# Side-chain replacements in an antibody Fv directed at a DUF86 domain-containing protein

The helical site considered here poses a problem of mixed chemistry. Alanines, leucines and valines offer nonpolar surface, but they lie among arginines, acidic residues and the chain terminus. A binder must cover the former without burying the latter unpaired. The target is a DUF86 domain-containing protein from Actinomycetota, possibly a single domain of it, and the binder is an antibody Fv. All structures and binding effects are model predictions, and experiments might show otherwise.

Target sequence: MVDEARVARLLRSVTDDLAVLRAEAAADRDRRADRLWLSGVKYLFVTAIEGCVDVAQHVCSSEGWGPPATNADALRLLGRHGFVDDEVAQRVARAVGFRNVLVHDYVEVDDEIVVARLGDLSDLEAFVAAVAARL

Starting Fv: VH: EVKLVESGGDLVKPGGSLKLSCAASGFTLEDDWTSWVRQTPDKRLEWVATIPGRFGVPYYPDSVKGRFTISRDNAKNTLYLQIDSLKSEDTAIYFCARLFLMYYFDYWGQGTSVTVSS VL: DIVMTQSPATLSVTPGDRVSLSCRASQTIGKNLHWYQQKSHESPRLLIKFTSKLVSGIPSRFSGSGSGSDFTLSINSVEPEDVGVYYCQNQHYMITTFGGGTKLEIK

Heavy- and light-chain residues carry the prefixes H: and L:, and unprefixed residues belong to the target. Numbering is sequential along each chain and follows no antibody scheme. Each design is made from, and compared with, the best design so far, called the template.

## Design 1: H:L101Q

Predicted affinity falls sharply with H:L101Q. In the template, this CDR-H3 leucine rests against Leu11 and Arg12, whereas the glutamine variant yields no reliable binding geometry. Glutamine is similar in size but ends in an amide, so the likely cost is a polar group on a patch that suits hydrocarbon. H:Leu101 is retained.

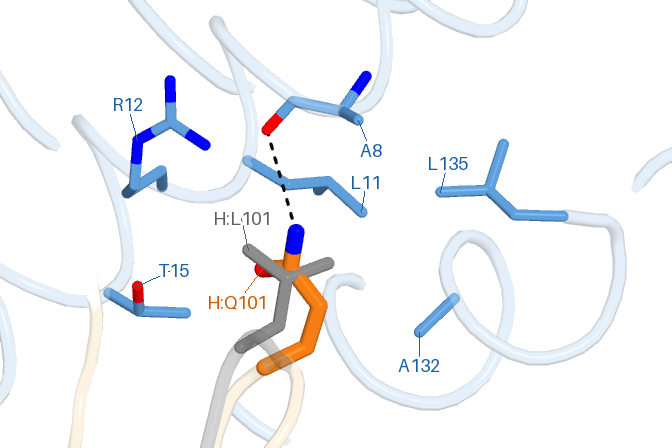
H:L101Q is shown near Leu11, Arg12 and Thr15, with the old side chain in gray, the new one in orange and target residues in blue. The close-ups each come from a single predicted structure, whose polar contacts are dashed; the description keeps to bonds found in a majority of the models.

## Design 2: H:W33Q

H:W33Q scores far below the template. The CDR-H1 tryptophan covers Thr15 and Ala19 and hydrogen-bonds to Asp16; glutamine only grazes Thr15 and Asp16. Farther away, H:Phe100 loses Leu135, and L:Lys53 loses its hydrogen bond to the Arg134 backbone. The indole probably matters because it combines a broad, rigid face with a hydrogen-bond donor, and glutamine supplies only the donor. Tryptophan stays.

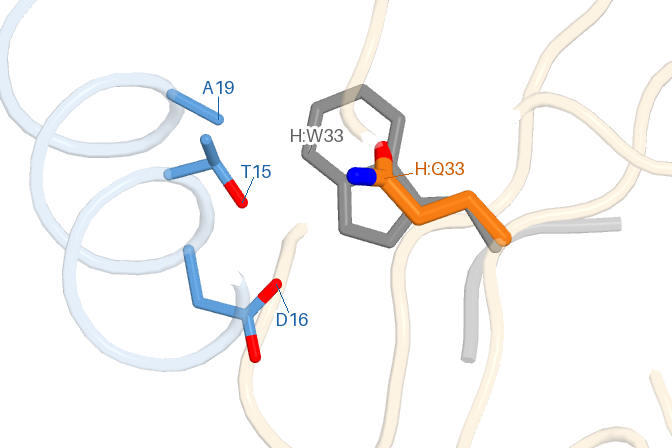
H:W33Q is drawn with Thr15, Asp16 and Ala19.

## Design 3: H:D32T/L:F50Y/L:K53W/L:M94W

The combination H:D32T/L:F50Y/L:K53W/L:M94W is strongly disfavored by the calculation. In the template, H:Asp32 forms a salt bridge with Arg12, L:Phe50 lies against Ala132 and Ala133, L:Lys53 bonds to the backbone of Arg134 and Leu135, and L:Met94 brushes Arg22. The variant cannot be placed on the target with confidence. Lost polar contacts and crowding by the tryptophans are both plausible causes, but no single replacement can be blamed. None is kept.

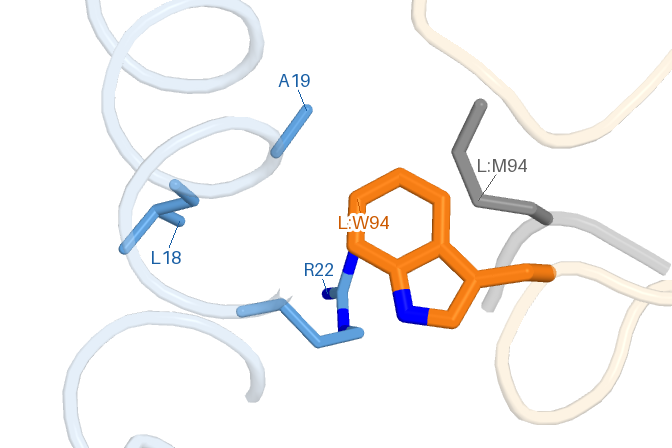
L:M94W is shown beside Leu18, Ala19 and Arg22, with the variant laid onto the template's pose.

## Design 4: H:D32Y

With H:D32Y, predicted affinity rises. The CDR-H1 aspartate gives up its salt bridge with Arg12, and tyrosine both hydrogen-bonds to that arginine and lies against it. An exposed salt bridge often contributes little, because water solvates the separated charges well. The ring may gain more by covering the arginine while still providing a polar partner. This design becomes the template.

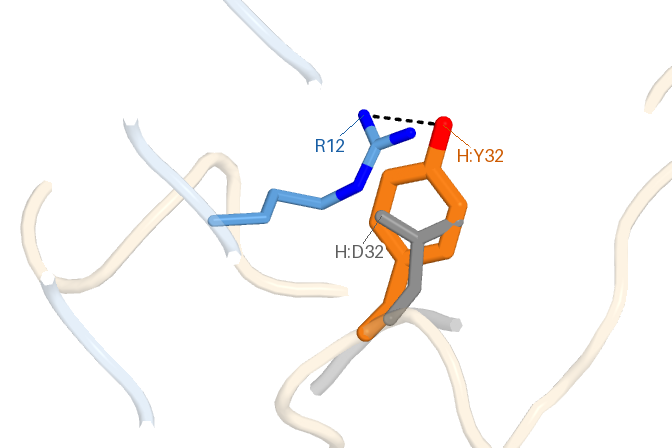
H:D32Y is drawn with Arg12.

## Design 5: H:F55Y

H:F55Y scores about level with the template. Phenylalanine at this CDR-H2 position only skims Val20, while tyrosine settles against Asp16 and Val20, and neighboring H:Arg54 gains a hydrogen bond to Ser13. These added contacts do not account for the unchanged result. Phenylalanine is retained.

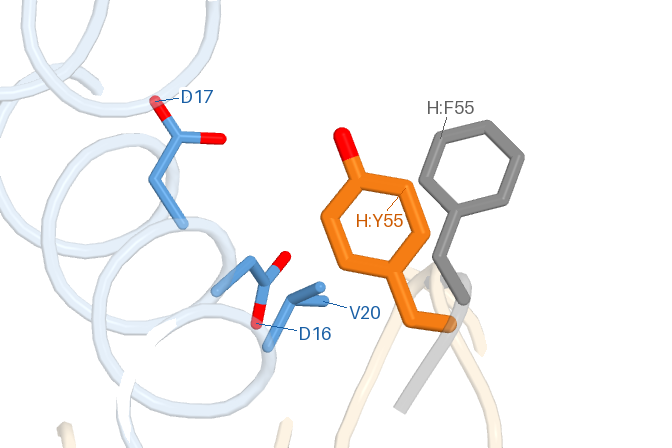
H:F55Y is shown with Asp16, Asp17 and Val20.

## Design 6: H:W33K/H:F55V/H:Y103L/L:Y93W

Predicted affinity falls steeply for H:W33K/H:F55V/H:Y103L/L:Y93W. Besides the indole of H:Trp33 and the marginal Val20 contact of H:Phe55, the set removes a tyrosine from each CDR3. H:Tyr103 spans Val128, Ala129 and Ala132 and bonds to the Ala129 backbone. L:Tyr93 meets Leu18, Ala19 and Arg22 and bonds to the Leu18 backbone. No dependable complex emerges for the variant. Design 2 makes the loss of H:Trp33 a reasonable suspect, although its share is not isolated here. The template is unchanged.

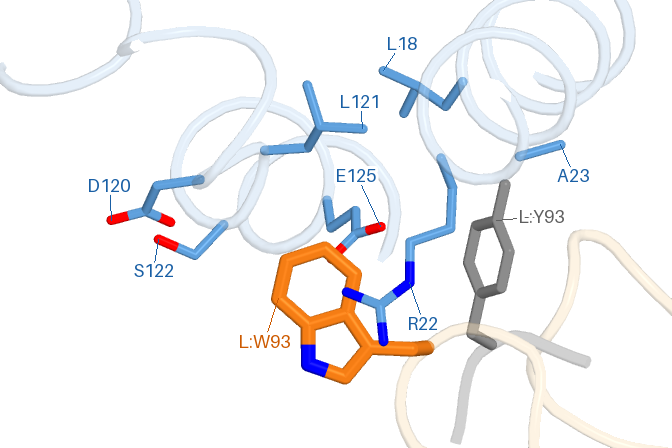
L:Y93W appears among target residues including Leu18, Arg22, Ala23 and Glu125.

## Design 7: H:P52T

H:P52T is strongly favored by the calculation. The CDR-H2 proline makes no persistent contact, and threonine itself reaches Asp16 and Ala19 only lightly. The larger changes occur in its neighbors: the H:Gly53 backbone now hydrogen-bonds to Asp16, and H:Phe55 closes onto Asp16 and Val20. Proline restricts backbone geometry, so its removal probably lets the loop fit the helix more closely. The replacement is carried forward in the new template.

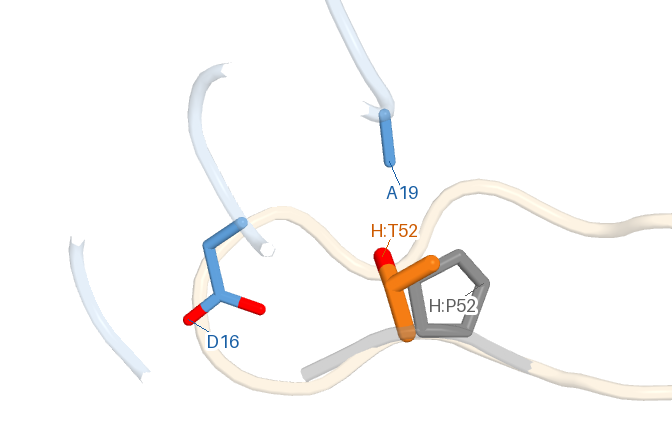
H:P52T is drawn with Asp16 and Ala19.

## Design 8: H:F55Y

On the template containing H:Thr52, H:F55Y leaves predicted affinity essentially unchanged. Tyrosine keeps the phenylalanine contacts with Asp16 and Val20, extends to Leu44 and hydrogen-bonds to Asp17. At the same time, H:Arg54 loses its salt bridge with Asp17. Exchanging one partner of that carboxylate for another may bring no net gain, and in neither setting does the hydroxyl offer an advantage. H:Phe55 remains.

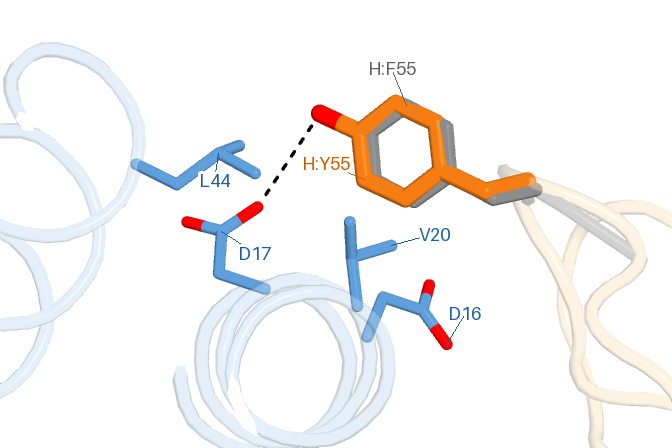
H:F55Y is shown with Asp16, Asp17, Val20 and Leu44.

## Design 9: H:Y59L/H:L101Y/H:Y103H/L:F50L

H:Y59L/H:L101Y/H:Y103H/L:F50L scores well below the template, a large drop. The binder shifts on the target. H:Leu59 lacks the tyrosine's hydrogen bond to the Ala19 backbone, and H:Tyr101 meets Ala8, Arg9 and Arg12, where leucine met Leu11, Arg12 and Thr15. H:His103 moves toward Ala132 and Leu135, bonding to the Ala132 backbone, while L:Leu50 trades Ala132 and Ala133 for Leu135.

H:Val57 gains Ala19 and Val20, and L:Lys53 pairs with Glu4, but H:Tyr32 loses Arg12 and H:Trp33 loses Ala19. An oversized ring at H:101 could displace the Fv in this way, though the accompanying replacements leave the cause open. The set is discarded.

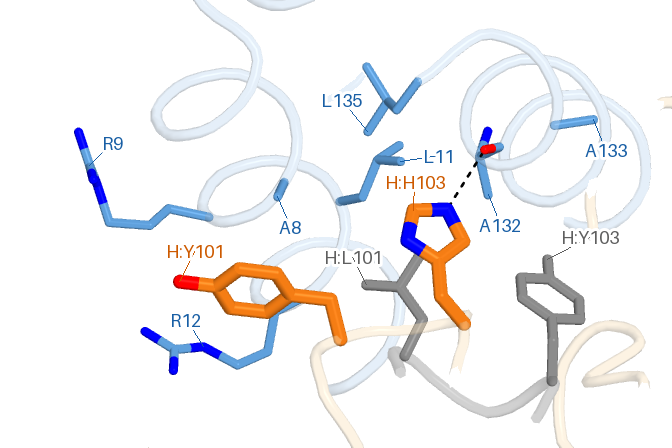
H:L101Y and H:Y103H are drawn with target residues including Ala8, Arg9, Leu11, Arg12, Ala132 and Leu135.

## Design 10: H:Y103L

The calculation is indifferent to H:Y103L. Leucine keeps Ala129 but gives up Val128, Ala132 and the tyrosine's backbone hydrogen bond. Elsewhere, L:Lys53 gains contact with Ala133 and bonds to its backbone, while H:Leu101 loses Thr15 and L:Lys49 loses its bond to the Leu135 backbone. The tyrosine thus appears less important than its contacts suggest, perhaps because the surrounding residues can adjust. The template stands.

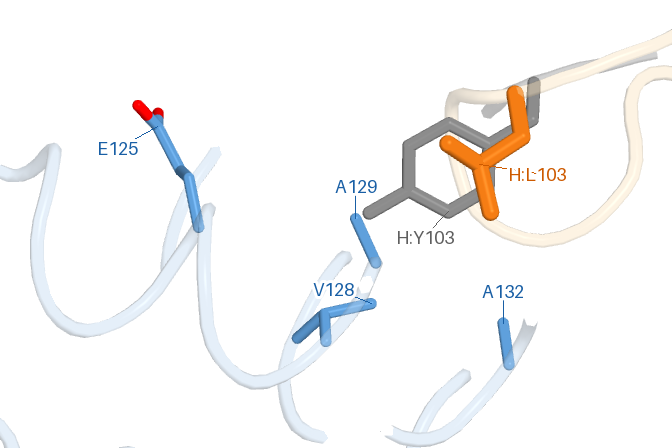
H:Y103L is shown with Glu125, Val128, Ala129 and Ala132.

## Design 11: H:R54N

Predicted affinity falls with H:R54N. The CDR-H2 arginine lies along Asp16, hydrogen-bonds to Ser13 and forms a salt bridge with Asp17. Asparagine preserves only the bond from its own backbone to Asp16. Being short and neutral, it presumably can neither cover nor complement this acidic stretch of helix. Arginine is kept.

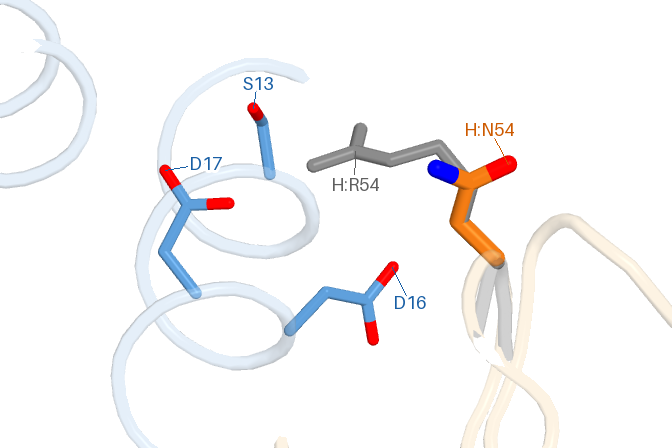
H:R54N is drawn with Ser13, Asp16 and Asp17.

## Design 12: H:Y103H

H:Y103H scores on a par with the template. Of the tyrosine's contacts, histidine retains only the nonpolar one with Ala129, and H:Leu101 exchanges Thr15 for Ala132. Together with design 10, this suggests that the position accepts quite different side chains. It also shows that H:Y103H alone does not reproduce the drop in design 9. The replacement is not adopted.

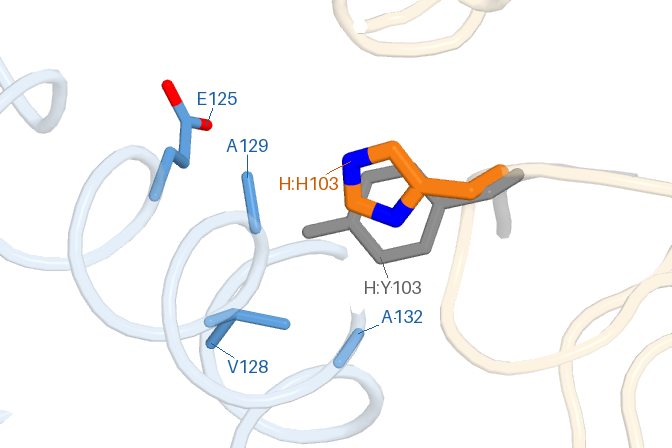
H:Y103H is shown with Glu125, Val128, Ala129 and Ala132.

## Design 13: H:W33Y/H:G53K/H:F100Y/H:L101D

The calculation heavily disfavors H:W33Y/H:G53K/H:F100Y/H:L101D. The set alters the indole over Thr15 and Ala19, the glycine bonded to Asp16, the phenylalanine against Ala8 and Leu135, and the leucine beside Leu11. The variant's position on the target is too uncertain for new contacts to be assigned. A carboxylate at H:101 would be costly to bury, and H:33 is already known to be sensitive, but the individual effects are unresolved. Nothing is carried forward.

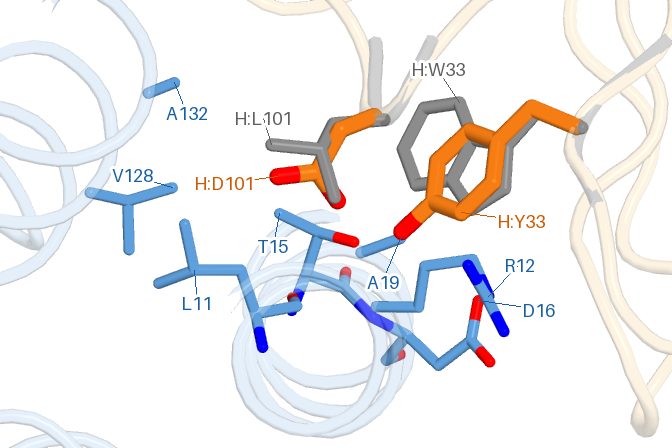
H:L101D and H:W33Y are shown near Leu11, Arg12, Thr15, Asp16 and Ala19, with the variant laid onto the template's pose.

## Design 14: H:R54Y

H:R54Y scores below the template. Like asparagine, tyrosine keeps the backbone bond to Asp16 and loses the arginine's side-chain contacts with Ser13, Asp16 and Asp17. Bulk alone is therefore no substitute, and the position seems to prefer a long, flexible cation. H:Arg54 stays.

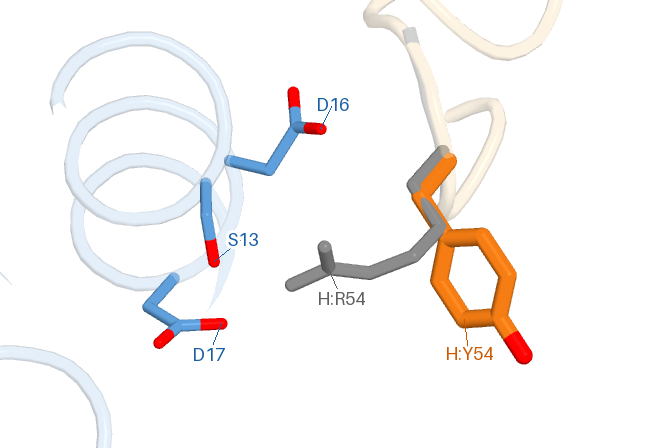
H:R54Y is drawn with Ser13, Asp16 and Asp17.

## Design 15: H:Y59L/H:F100M/H:Y103F/L:Y93K

Predicted affinity rises for H:Y59L/H:F100M/H:Y103F/L:Y93K. H:Leu59 and H:Met100 make no lasting target contact, so the former bond to the Ala19 backbone and the contacts with Ala8 and Leu135 disappear. H:Phe103 still covers Val128, Ala129 and Ala132 without a hydroxyl, and L:Lys93 lies against Arg22 as tyrosine did.

Nonpolar contacts form between H:Thr52 and Ala19, H:Val57 and Val20, and H:Leu101 and Ala132. Meanwhile, H:Leu101 leaves Thr15, and the hydrogen bonds from H:Tyr32 to Arg12 and from L:Lys49 to Leu135 are lost. Closer nonpolar fit may outweigh these losses, but no individual replacement can take the credit. The whole set enters the template.

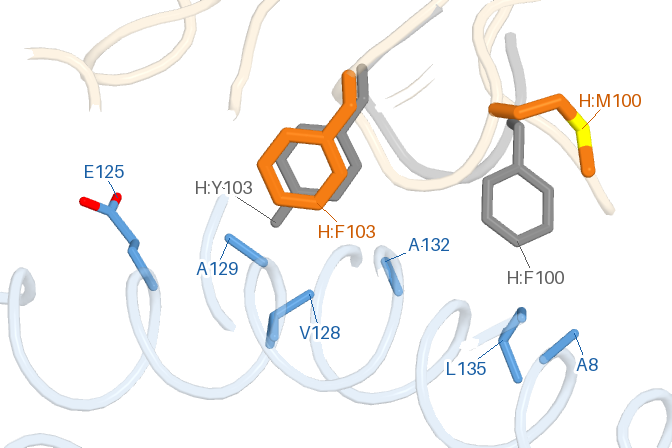
H:Y103F and H:F100M are shown with Ala8, Glu125, Val128, Ala129, Ala132 and Leu135.

## Design 16: L:K49Y

L:K49Y is neither favored nor disfavored by the calculation. The framework lysine now has only a glancing contact with Leu135, and tyrosine restores a hydrogen bond to that residue's backbone. At the chain terminus, such a bond may do little more than replace one to water. Lysine is retained.

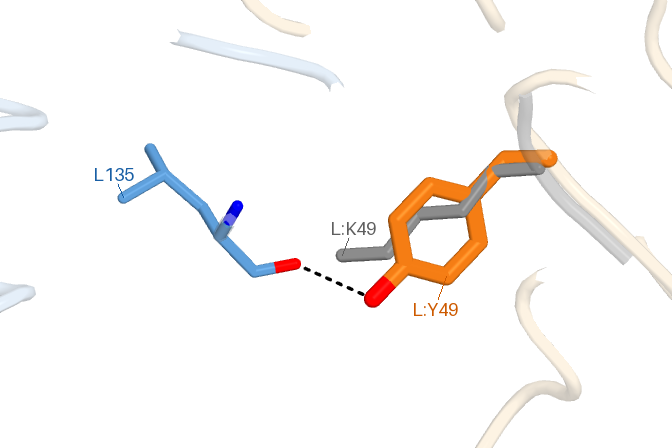
L:K49Y is drawn with Leu135.

## The final design and the preferences of the site

Design 15 is the best overall. It carries H:D32Y/H:P52T/H:Y59L/H:F100M/H:Y103F/L:Y93K, its predicted affinity is far above that of the starting Fv, and its interface is modelled with confidence.

Final Fv: VH: EVKLVESGGDLVKPGGSLKLSCAASGFTLEDYWTSWVRQTPDKRLEWVATITGRFGVPLYPDSVKGRFTISRDNAKNTLYLQIDSLKSEDTAIYFCARLMLMFYFDYWGQGTSVTVSS VL: DIVMTQSPATLSVTPGDRVSLSCRASQTIGKNLHWYQQKSHESPRLLIKFTSKLVSGIPSRFSGSGSGSDFTLSINSVEPEDVGVYYCQNQHKMITTFGGGTKLEIK

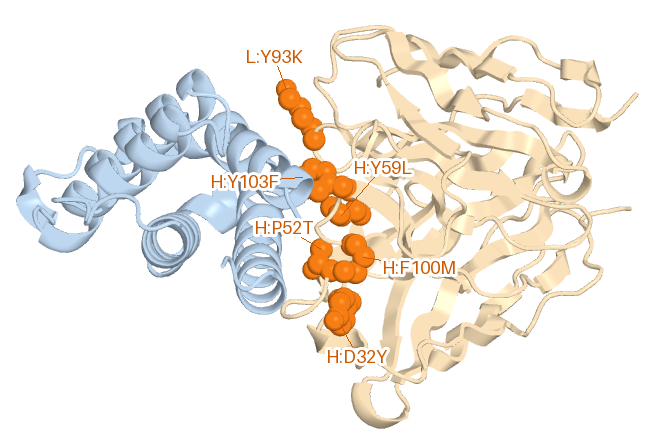
The whole final complex is shown with the target in pale blue, the binder in pale orange and the side chains that differ from the start as orange spheres.

Along the target's first helix, the predictions favor tryptophan at H:33, covering Thr15 and Ala19 while bonding to Asp16, and a compact nonpolar side chain such as leucine at H:101, beside Leu11. Arg12 is better served by tyrosine than by aspartate at H:32. In CDR-H2, threonine is preferred to proline at H:52, apparently allowing H:Gly53 and an aromatic H:55 to approach Asp16 and Val20. Arginine is preferred at H:54, although only its Asp16 contacts persist in the final model.

Toward the C-terminus, H:Phe103 and L:Phe50 cover the alanine-rich surface, and L:Lys53 bonds to the terminal backbone. H:103 tolerates several side chains, whereas the light-chain pair is varied only in combinations and its requirements remain uncertain.

The predictions argue against giving up the H:33 indole, placing a polar group at H:101, or substituting asparagine or tyrosine at H:54. They favor close fit over the helices and give little reward to additional hydrogen bonds at H:55 or L:49.